Client: The target is a bacterial DNA binding HTH domain-containing protein: MSKKKNIGRNHYQSISKKLFSENKINKEFEARLNLLTLEELISLKLENSAKLVNGKLFGFPIWKTSNLIFKDSLIKFALSATKSHKEAANLLGLTLQELKIFIRKYKVNEQLE

The starting nanobody, numbered sequentially along its chain, is: QVQLQESGGGLVQAGGSLRLSCAASGRTSSIKAMGWFRQAPGKEREFVAAILSIADYTYDADSVKGRFAISRDNAKNTVYLQMNSLKPEDTAVYYCAAATEYIFIVSDRFYPYWGQGTQVTVSS

The two are predicted to dock like this:
Amino acid sequence: MSKKKNIGRNHYQSISKKLFSENKINKEFEARLNLLTLEELISLKLENSAKLVNGKLFGFPIWKTSNLIFKDSLIKFALSATKSHKEAANLLGLTLQELKIFIRKYKVNEQLE
Amino acid sequence: QVQLQESGGGLVQAGGSLRLSCAASGRTSSIKAMGWFRQAPGKEREFVAAILSIADYTYDADSVKGRFAISRDNAKNTVYLQMNSLKPEDTAVYYCAAATEYIFIVSDRFYPYWGQGTQVTVSS
Repeated sequence: MSKKKNIGRNHYQSISKKLFSENKINKEFEARLNLLTLEELISLKLENSAKLVNGKLFGFPIWKTSNLIFKDSLIKFALSATKSHKEAANLLGLTLQELKIFIRKYKVNEQLE
Repeated sequence: QVQLQESGGGLVQAGGSLRLSCAASGRTSSIKAMGWFRQAPGKEREFVAAILSIADYTYDADSVKGRFAISRDNAKNTVYLQMNSLKPEDTAVYYCAAATEYIFIVSDRFYPYWGQGTQVTVSS
């Protein structure tokens, strides 16, 4: 991974392109997704995930970890939707310096493999 | 597929320290969380600690809080469990686990990938 190539240009793949390439979504899924509000989608995903743990719901730091997950997703979206860190910061309502701090804090560049 | 290999287990006297390692290989980019679980004879497997790919956020079980610390190396493929102030009650097989989701990190059913386990024995 090049350490300097994200300065001034964003190199994040669109989440939809990634998921199509992984065969996790299709056109029908996207059409159904558009029927849901954002909070409906989040709530539905939480319910489906809870089924996977078969009743072991307690002891999880969901309040904190959900905040981390959402902020990580926002940063990645902004980077995929804009051409520069400055534009991404503007989209998120952050200063450029704040965005740079959050990219390091969330280790967004280190999650690219 | 993800393969996990634990190391660092052994025999240690009470009050001592031990560092476990877990090396991940295969499709490691899909890993969103790595955790440690332990199982003592006759007991159910219990959560010990986990680390998320996001911000290297860590979460420790109350029974080990302040004594154990989970961490990750810079290459992000090896996770460590530093175990200090060990007690005989910490004697167990320790398992490394990896998951592709973040939300329910304390449930062992959340983790599709598991190592073979490493024995930790704390003598009094």

Consultant: All structures and effects here come from a prediction model, with no binding measured.

Client: What does L52Q/S107W do to the nanobody?

Consultant: Predicted binding is reduced. In CDR2, L52 rests against target T65, which glutamine only grazes. In CDR3, W107 gains a hydrogen bond to the target's K56 backbone but gives up serine's contact with target F60, as does binder F104. Either swap could be responsible.

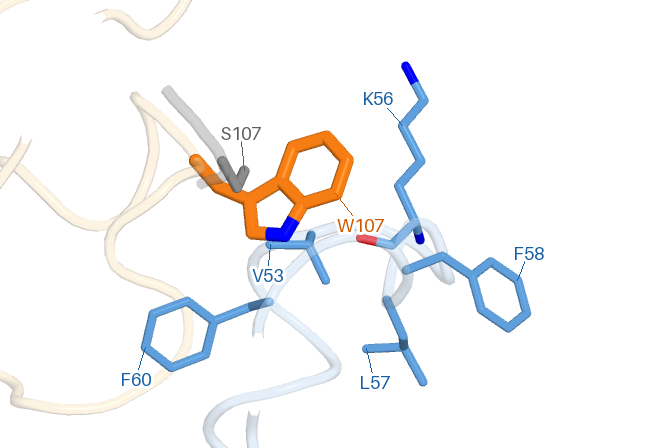
S107W beside target V53, K56, L57, F58 and F60, with the old side chain gray, the new one orange and target residues blue. The close-ups each come from a single predicted structure, whose polar contacts are dashed; the discussion ignores those that don't recur across predictions.

Client: And S29G/Y57G?

Consultant: The calculation disfavors it. S29 in CDR1 normally meets target E113, while Y57 in CDR2 lies along the target's helical K64, T65 and L68. With both side chains gone, the binder cannot be placed reliably. Losing the broad aromatic surface is a plausible cause.

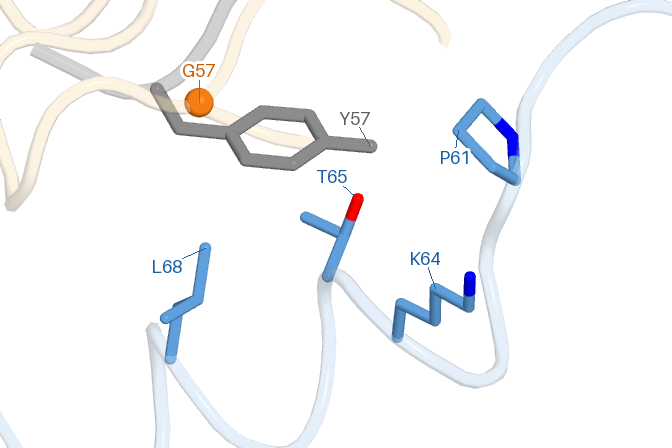
Y57G with target P61, K64, T65 and L68.

Client: How does I54H/I103L/F104M fare?

Consultant: It is inferior by the score, and its placement is uncertain. I54 in CDR2 normally nestles among target L68, I69, D72 and Y106. In CDR3, I103 meets target I62 and I69, and F104 fills a largely hydrophobic patch of target S49, A50, V53, L57, F60 and I62. These sites may be selective about shape, but their effects cannot be separated.

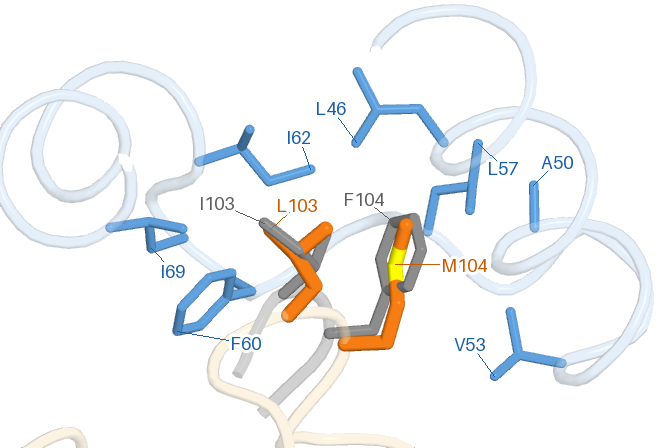
F104M and I103L with target L46, A50, V53, L57, F60, I62 and I69.

Client: What about S53T/Y57L/S107G?

Consultant: Predicted binding falls. T53 in CDR2 stays peripheral, like the serine. L57 keeps target L68 but loses K64 and T65, and G107 no longer sits firmly against target V53 and F60. A salt bridge appears between binder E101 and target K45, apparently too little to offset the lost packing.

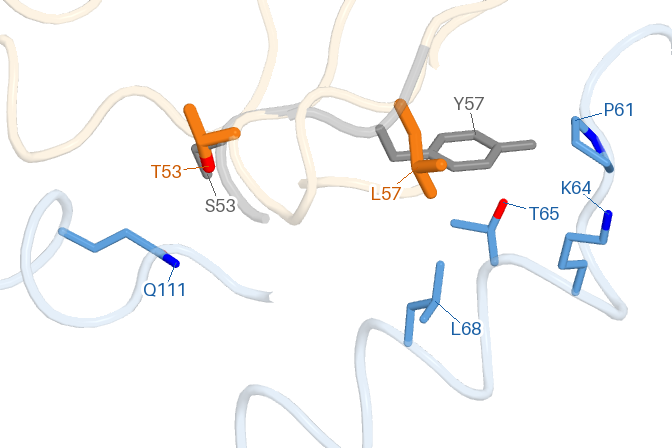
Y57L and S53T with target P61, K64, T65, L68 and Q111.

Client: What happens with R109E/F110P in CDR3?

Consultant: The calculation favors it, making it the best design so far. R109 only brushes the target, whereas E109 lies against target V53 and forms a salt bridge with K56. P110 keeps phenylalanine's contact with target V53. Placing an acid beside a lysine probably helps, though proline may also contribute by stiffening the loop.

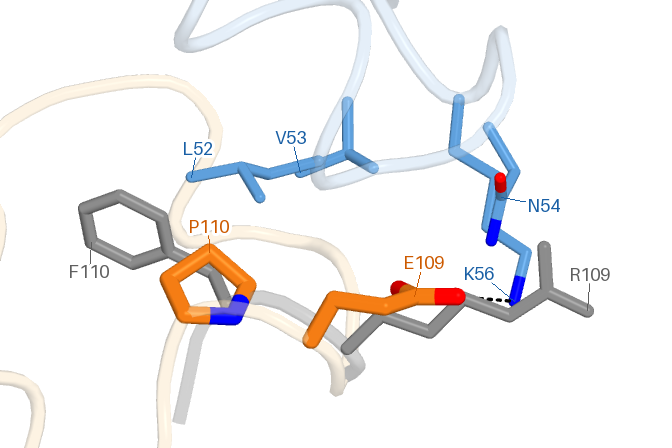
R109E and F110P with target L52, V53, N54 and K56.

Client: Suppose we add L52F.

Consultant: Predicted binding improves, so this swap is carried forward too. Binder F52 keeps leucine's contact with target T65 and also reaches target F60, while binder E109 gains a hydrogen bond to target N54. Given the earlier glutamine, this position seems to prefer a nonpolar side chain.

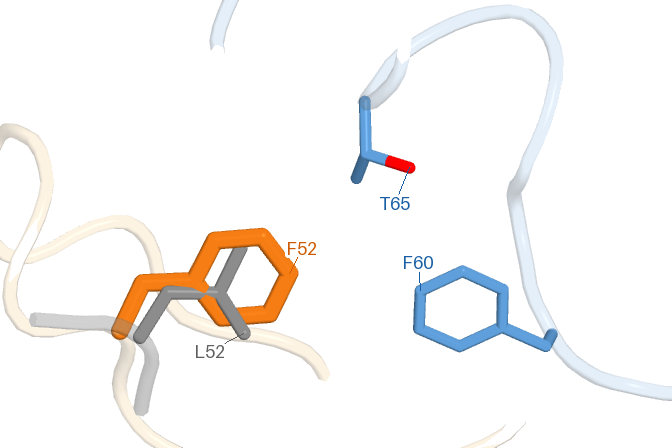
L52F with target F60 and T65.

Client: And D56L in CDR2?

Consultant: Predicted binding is essentially unchanged, and the swap is not kept. Leucine gives up aspartate's salt bridge with target K107 but still lies against that lysine. The charge pair appears dispensable, at least when packing remains.

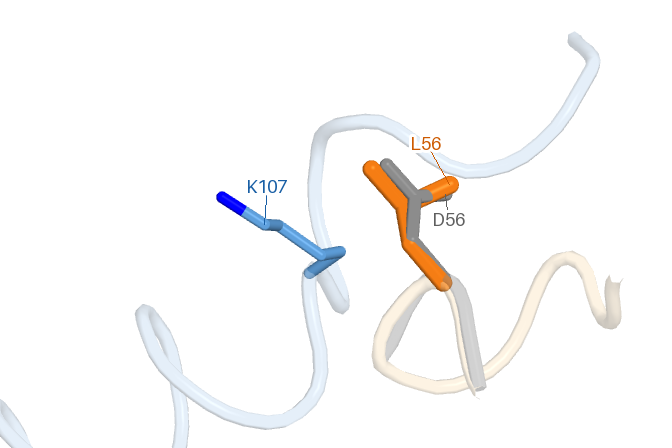
D56L with target K107.

Client: What comes of I103R/S107G?

Consultant: It is far inferior by the score. In the best design so far, I103 sits against target S49 and F60; arginine leaves both for target L52. G107 loses serine's already faint contacts, and the bridge from binder E101 to target K45 disappears. A charge probably suits isoleucine's site poorly, although glycine could also loosen the loop.

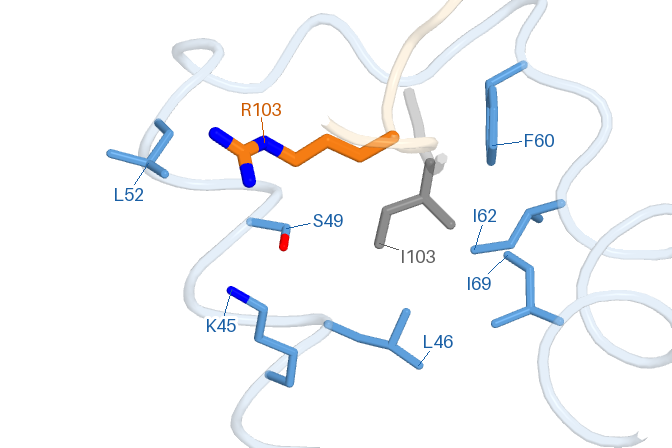
I103R with target K45, L46, S49, L52, F60, I62 and I69.

Client: How about T28N/D56L/I105L?

Consultant: The calculation is about indifferent, so the best design so far stands. N28 in CDR1 loses only a glancing contact with target L112. L56 again rests on target K107 without a salt bridge, and L105 in CDR3 preserves isoleucine's hydrophobic contact with target F60.

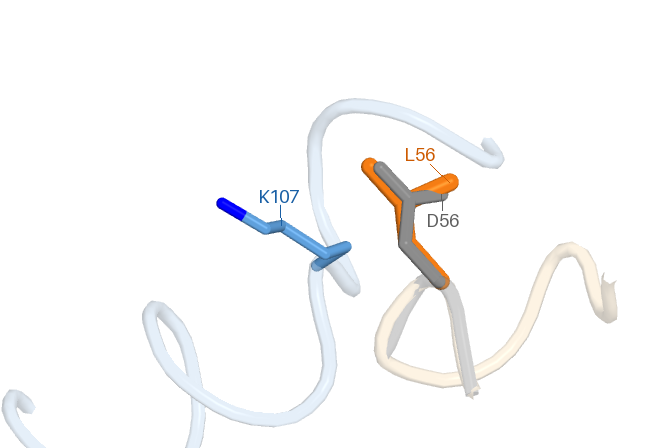
D56L with target K107.

Client: And S29D/D56T?

Consultant: Predicted binding is sharply reduced. D29 loses serine's contact with target E113, perhaps because the two acids repel. T56 has no salt bridge and hardly reaches target K107, and binder E109 loses its hydrogen bond to target N54. Since leucine was tolerated at binder position 56, the missing bridge alone is an unlikely explanation.

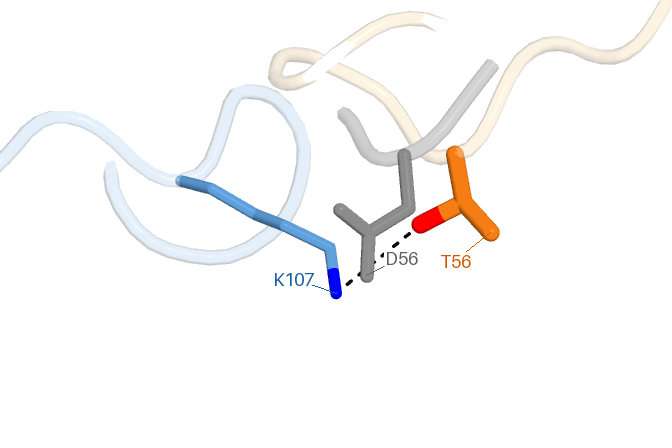
D56T with target K107.

Client: What does I54Q do alone?

Consultant: The calculation strongly disfavors it. Isoleucine's close fit against target L68, I69, D72 and Y106 gives way to loose, scattered contacts. Nearby, binder D56 comes off target K107 and binder Y57 off target L68. The compact hydrophobic side chain appears to anchor CDR2 in a way flexible, polar glutamine cannot.

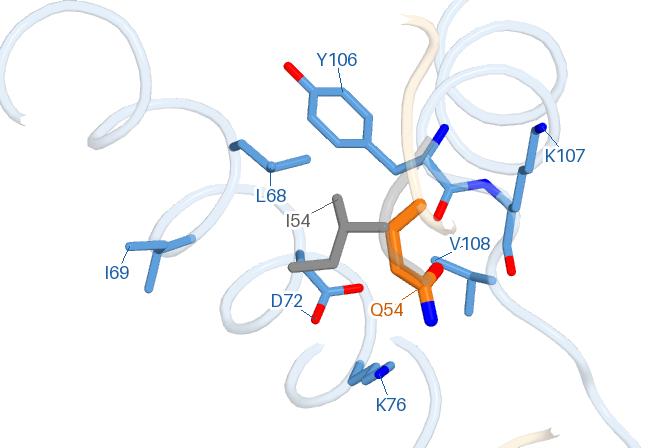
I54Q with target L68, I69, D72, K76, Y106, K107 and V108.

Client: What about I31P/F52M/S107N?

Consultant: This candidate is superior by the score and becomes the best design so far. N107 replaces serine's faint contacts with close ones to target V53 and K56, plus a hydrogen bond to the K56 backbone. P31 in CDR1 loses target L112, M52 keeps target T65 but not F60, and binder D56 loses its salt bridge. Asparagine is a plausible source of the gain, but it is not isolated, and tryptophan made the same hydrogen bond in a disfavored candidate.

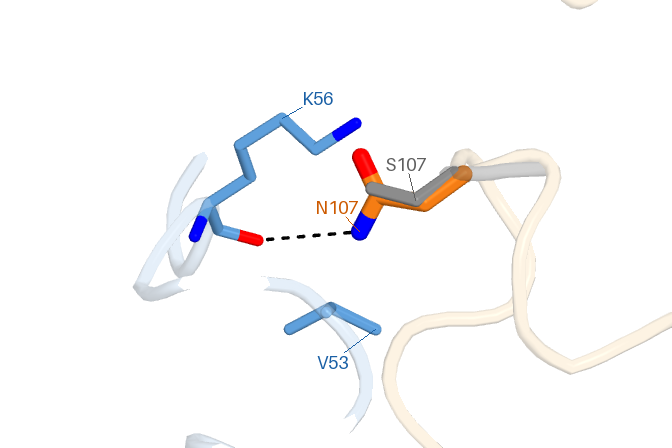
S107N with target V53 and K56.

Client: How does F104G/E109R compare?

Consultant: Predicted binding is reduced. Glycine largely vacates the hydrophobic patch that F104 filled. R109 hydrogen bonds to target N54 and the backbone of target L52, but cannot form glutamate's salt bridge with K56. Binder N107 also loses its hydrogen bond. Both swaps could plausibly cost something.

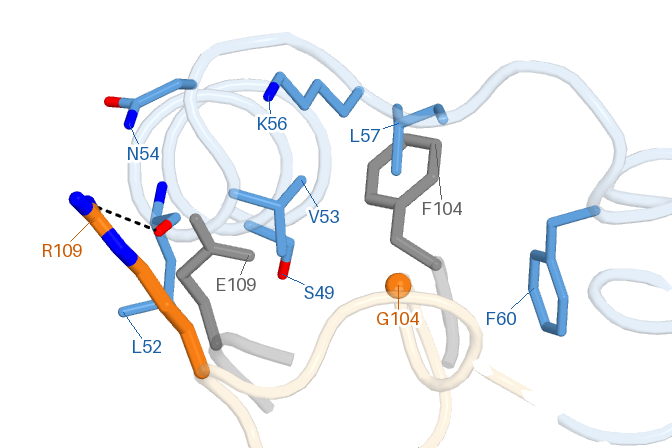
F104G and E109R with target S49, L52, V53, N54, K56, L57 and F60.

Client: And S53M/Y59I/E101V?

Consultant: By the score it is much inferior, and the binder shifts on the target. M53 loses serine's contact with target Q111, and V101 loses the bridge to target K45. In CDR2, I59 touches target G59 and F60 but lacks tyrosine's hydroxyl for hydrogen bonding to the G59 backbone. Binder I54 leaves target I69 and D72, and the backbone hydrogen bond between binder A55 and target Y106 breaks. Tyrosine may help hold CDR2 in register.

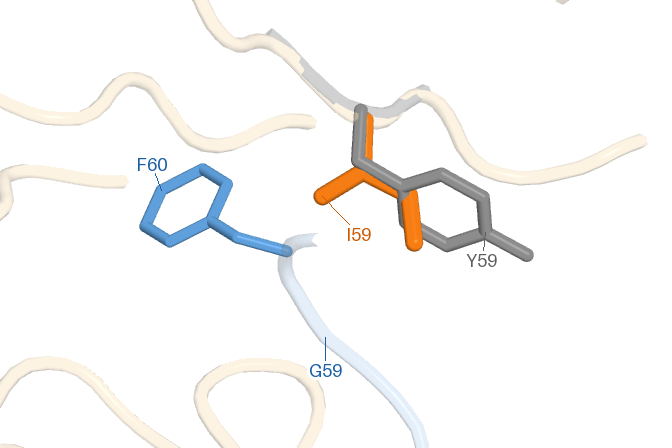
Y59I with target G59 and F60, the old binder laid onto the new pose.

Client: What about E101A by itself?

Consultant: Predicted binding stays about level, and the swap is not adopted. Alanine removes this CDR3 position's salt bridge with target K45 and makes no lasting contact. That bridge therefore seems to contribute little, and its loss probably does not explain the previous candidate.

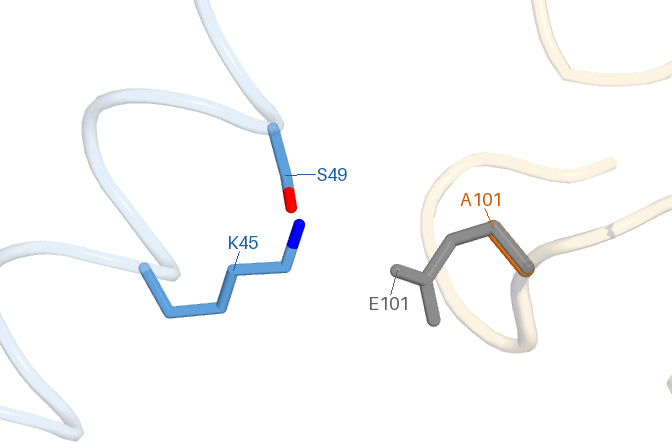
E101A with target K45 and S49.

Client: And K32Q/E109F?

Consultant: It is disfavored by the calculation. Q32 in CDR1 removes a positive charge near target K18, which might be expected to help. However, F109 touches only target L52, giving up glutamate's contact with V53, hydrogen bond to N54 and salt bridge with K56. Neighboring N107 and P110 lose contacts too. Losing the glutamate is the likelier cause.

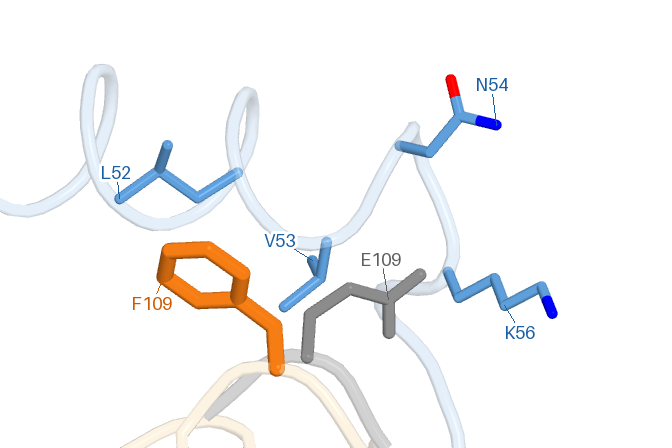
E109F with target L52, V53, N54 and K56.

Client: Which design comes out best overall?

Consultant: The one carrying I31P/L52M/S107N/R109E/F110P relative to the start. Its predicted binding is greatly improved, and its interface is modelled with confidence. The sequence is: QVQLQESGGGLVQAGGSLRLSCAASGRTSSPKAMGWFRQAPGKEREFVAAIMSIADYTYDADSVKGRFAISRDNAKNTVYLQMNSLKPEDTAVYYCAAATEYIFIVNDEPYPYWGQGTQVTVSS

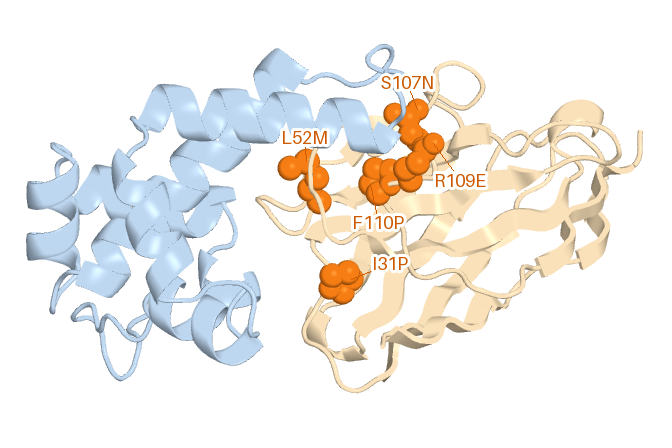
The whole final complex, with the target pale blue, the binder pale orange and side chains that differ from the start as orange spheres.

Client: What does this target want from a binder?

Consultant: The predictions favor hydrophobic anchors in both CDR2 and CDR3. In CDR2, that means I54 against target L68, I69 and Y106, with phenylalanine or methionine at 52 beside target T65. They also favor retaining binder Y57 along the target's K64 to L68 helix and binder Y59 at the target's G59 backbone. In CDR3, they favor F104 in the patch around target A50, V53, L57 and I62, flanked by I103 and an aliphatic residue at 105, both against target F60.

At the target's N54 and K56 loop, they favor glutamate at binder position 109, accompanied by N107 and P110. The salt bridges from binder D56 and E101 appear optional.

They argue against glutamine at binder position 54, and less directly against glutamine at 52, an acid at 29, arginine at 103, arginine or phenylalanine at 109, and glycine at 57, 104 or 107. Only I54Q among those was isolated, so the rest are inferences from combined swaps.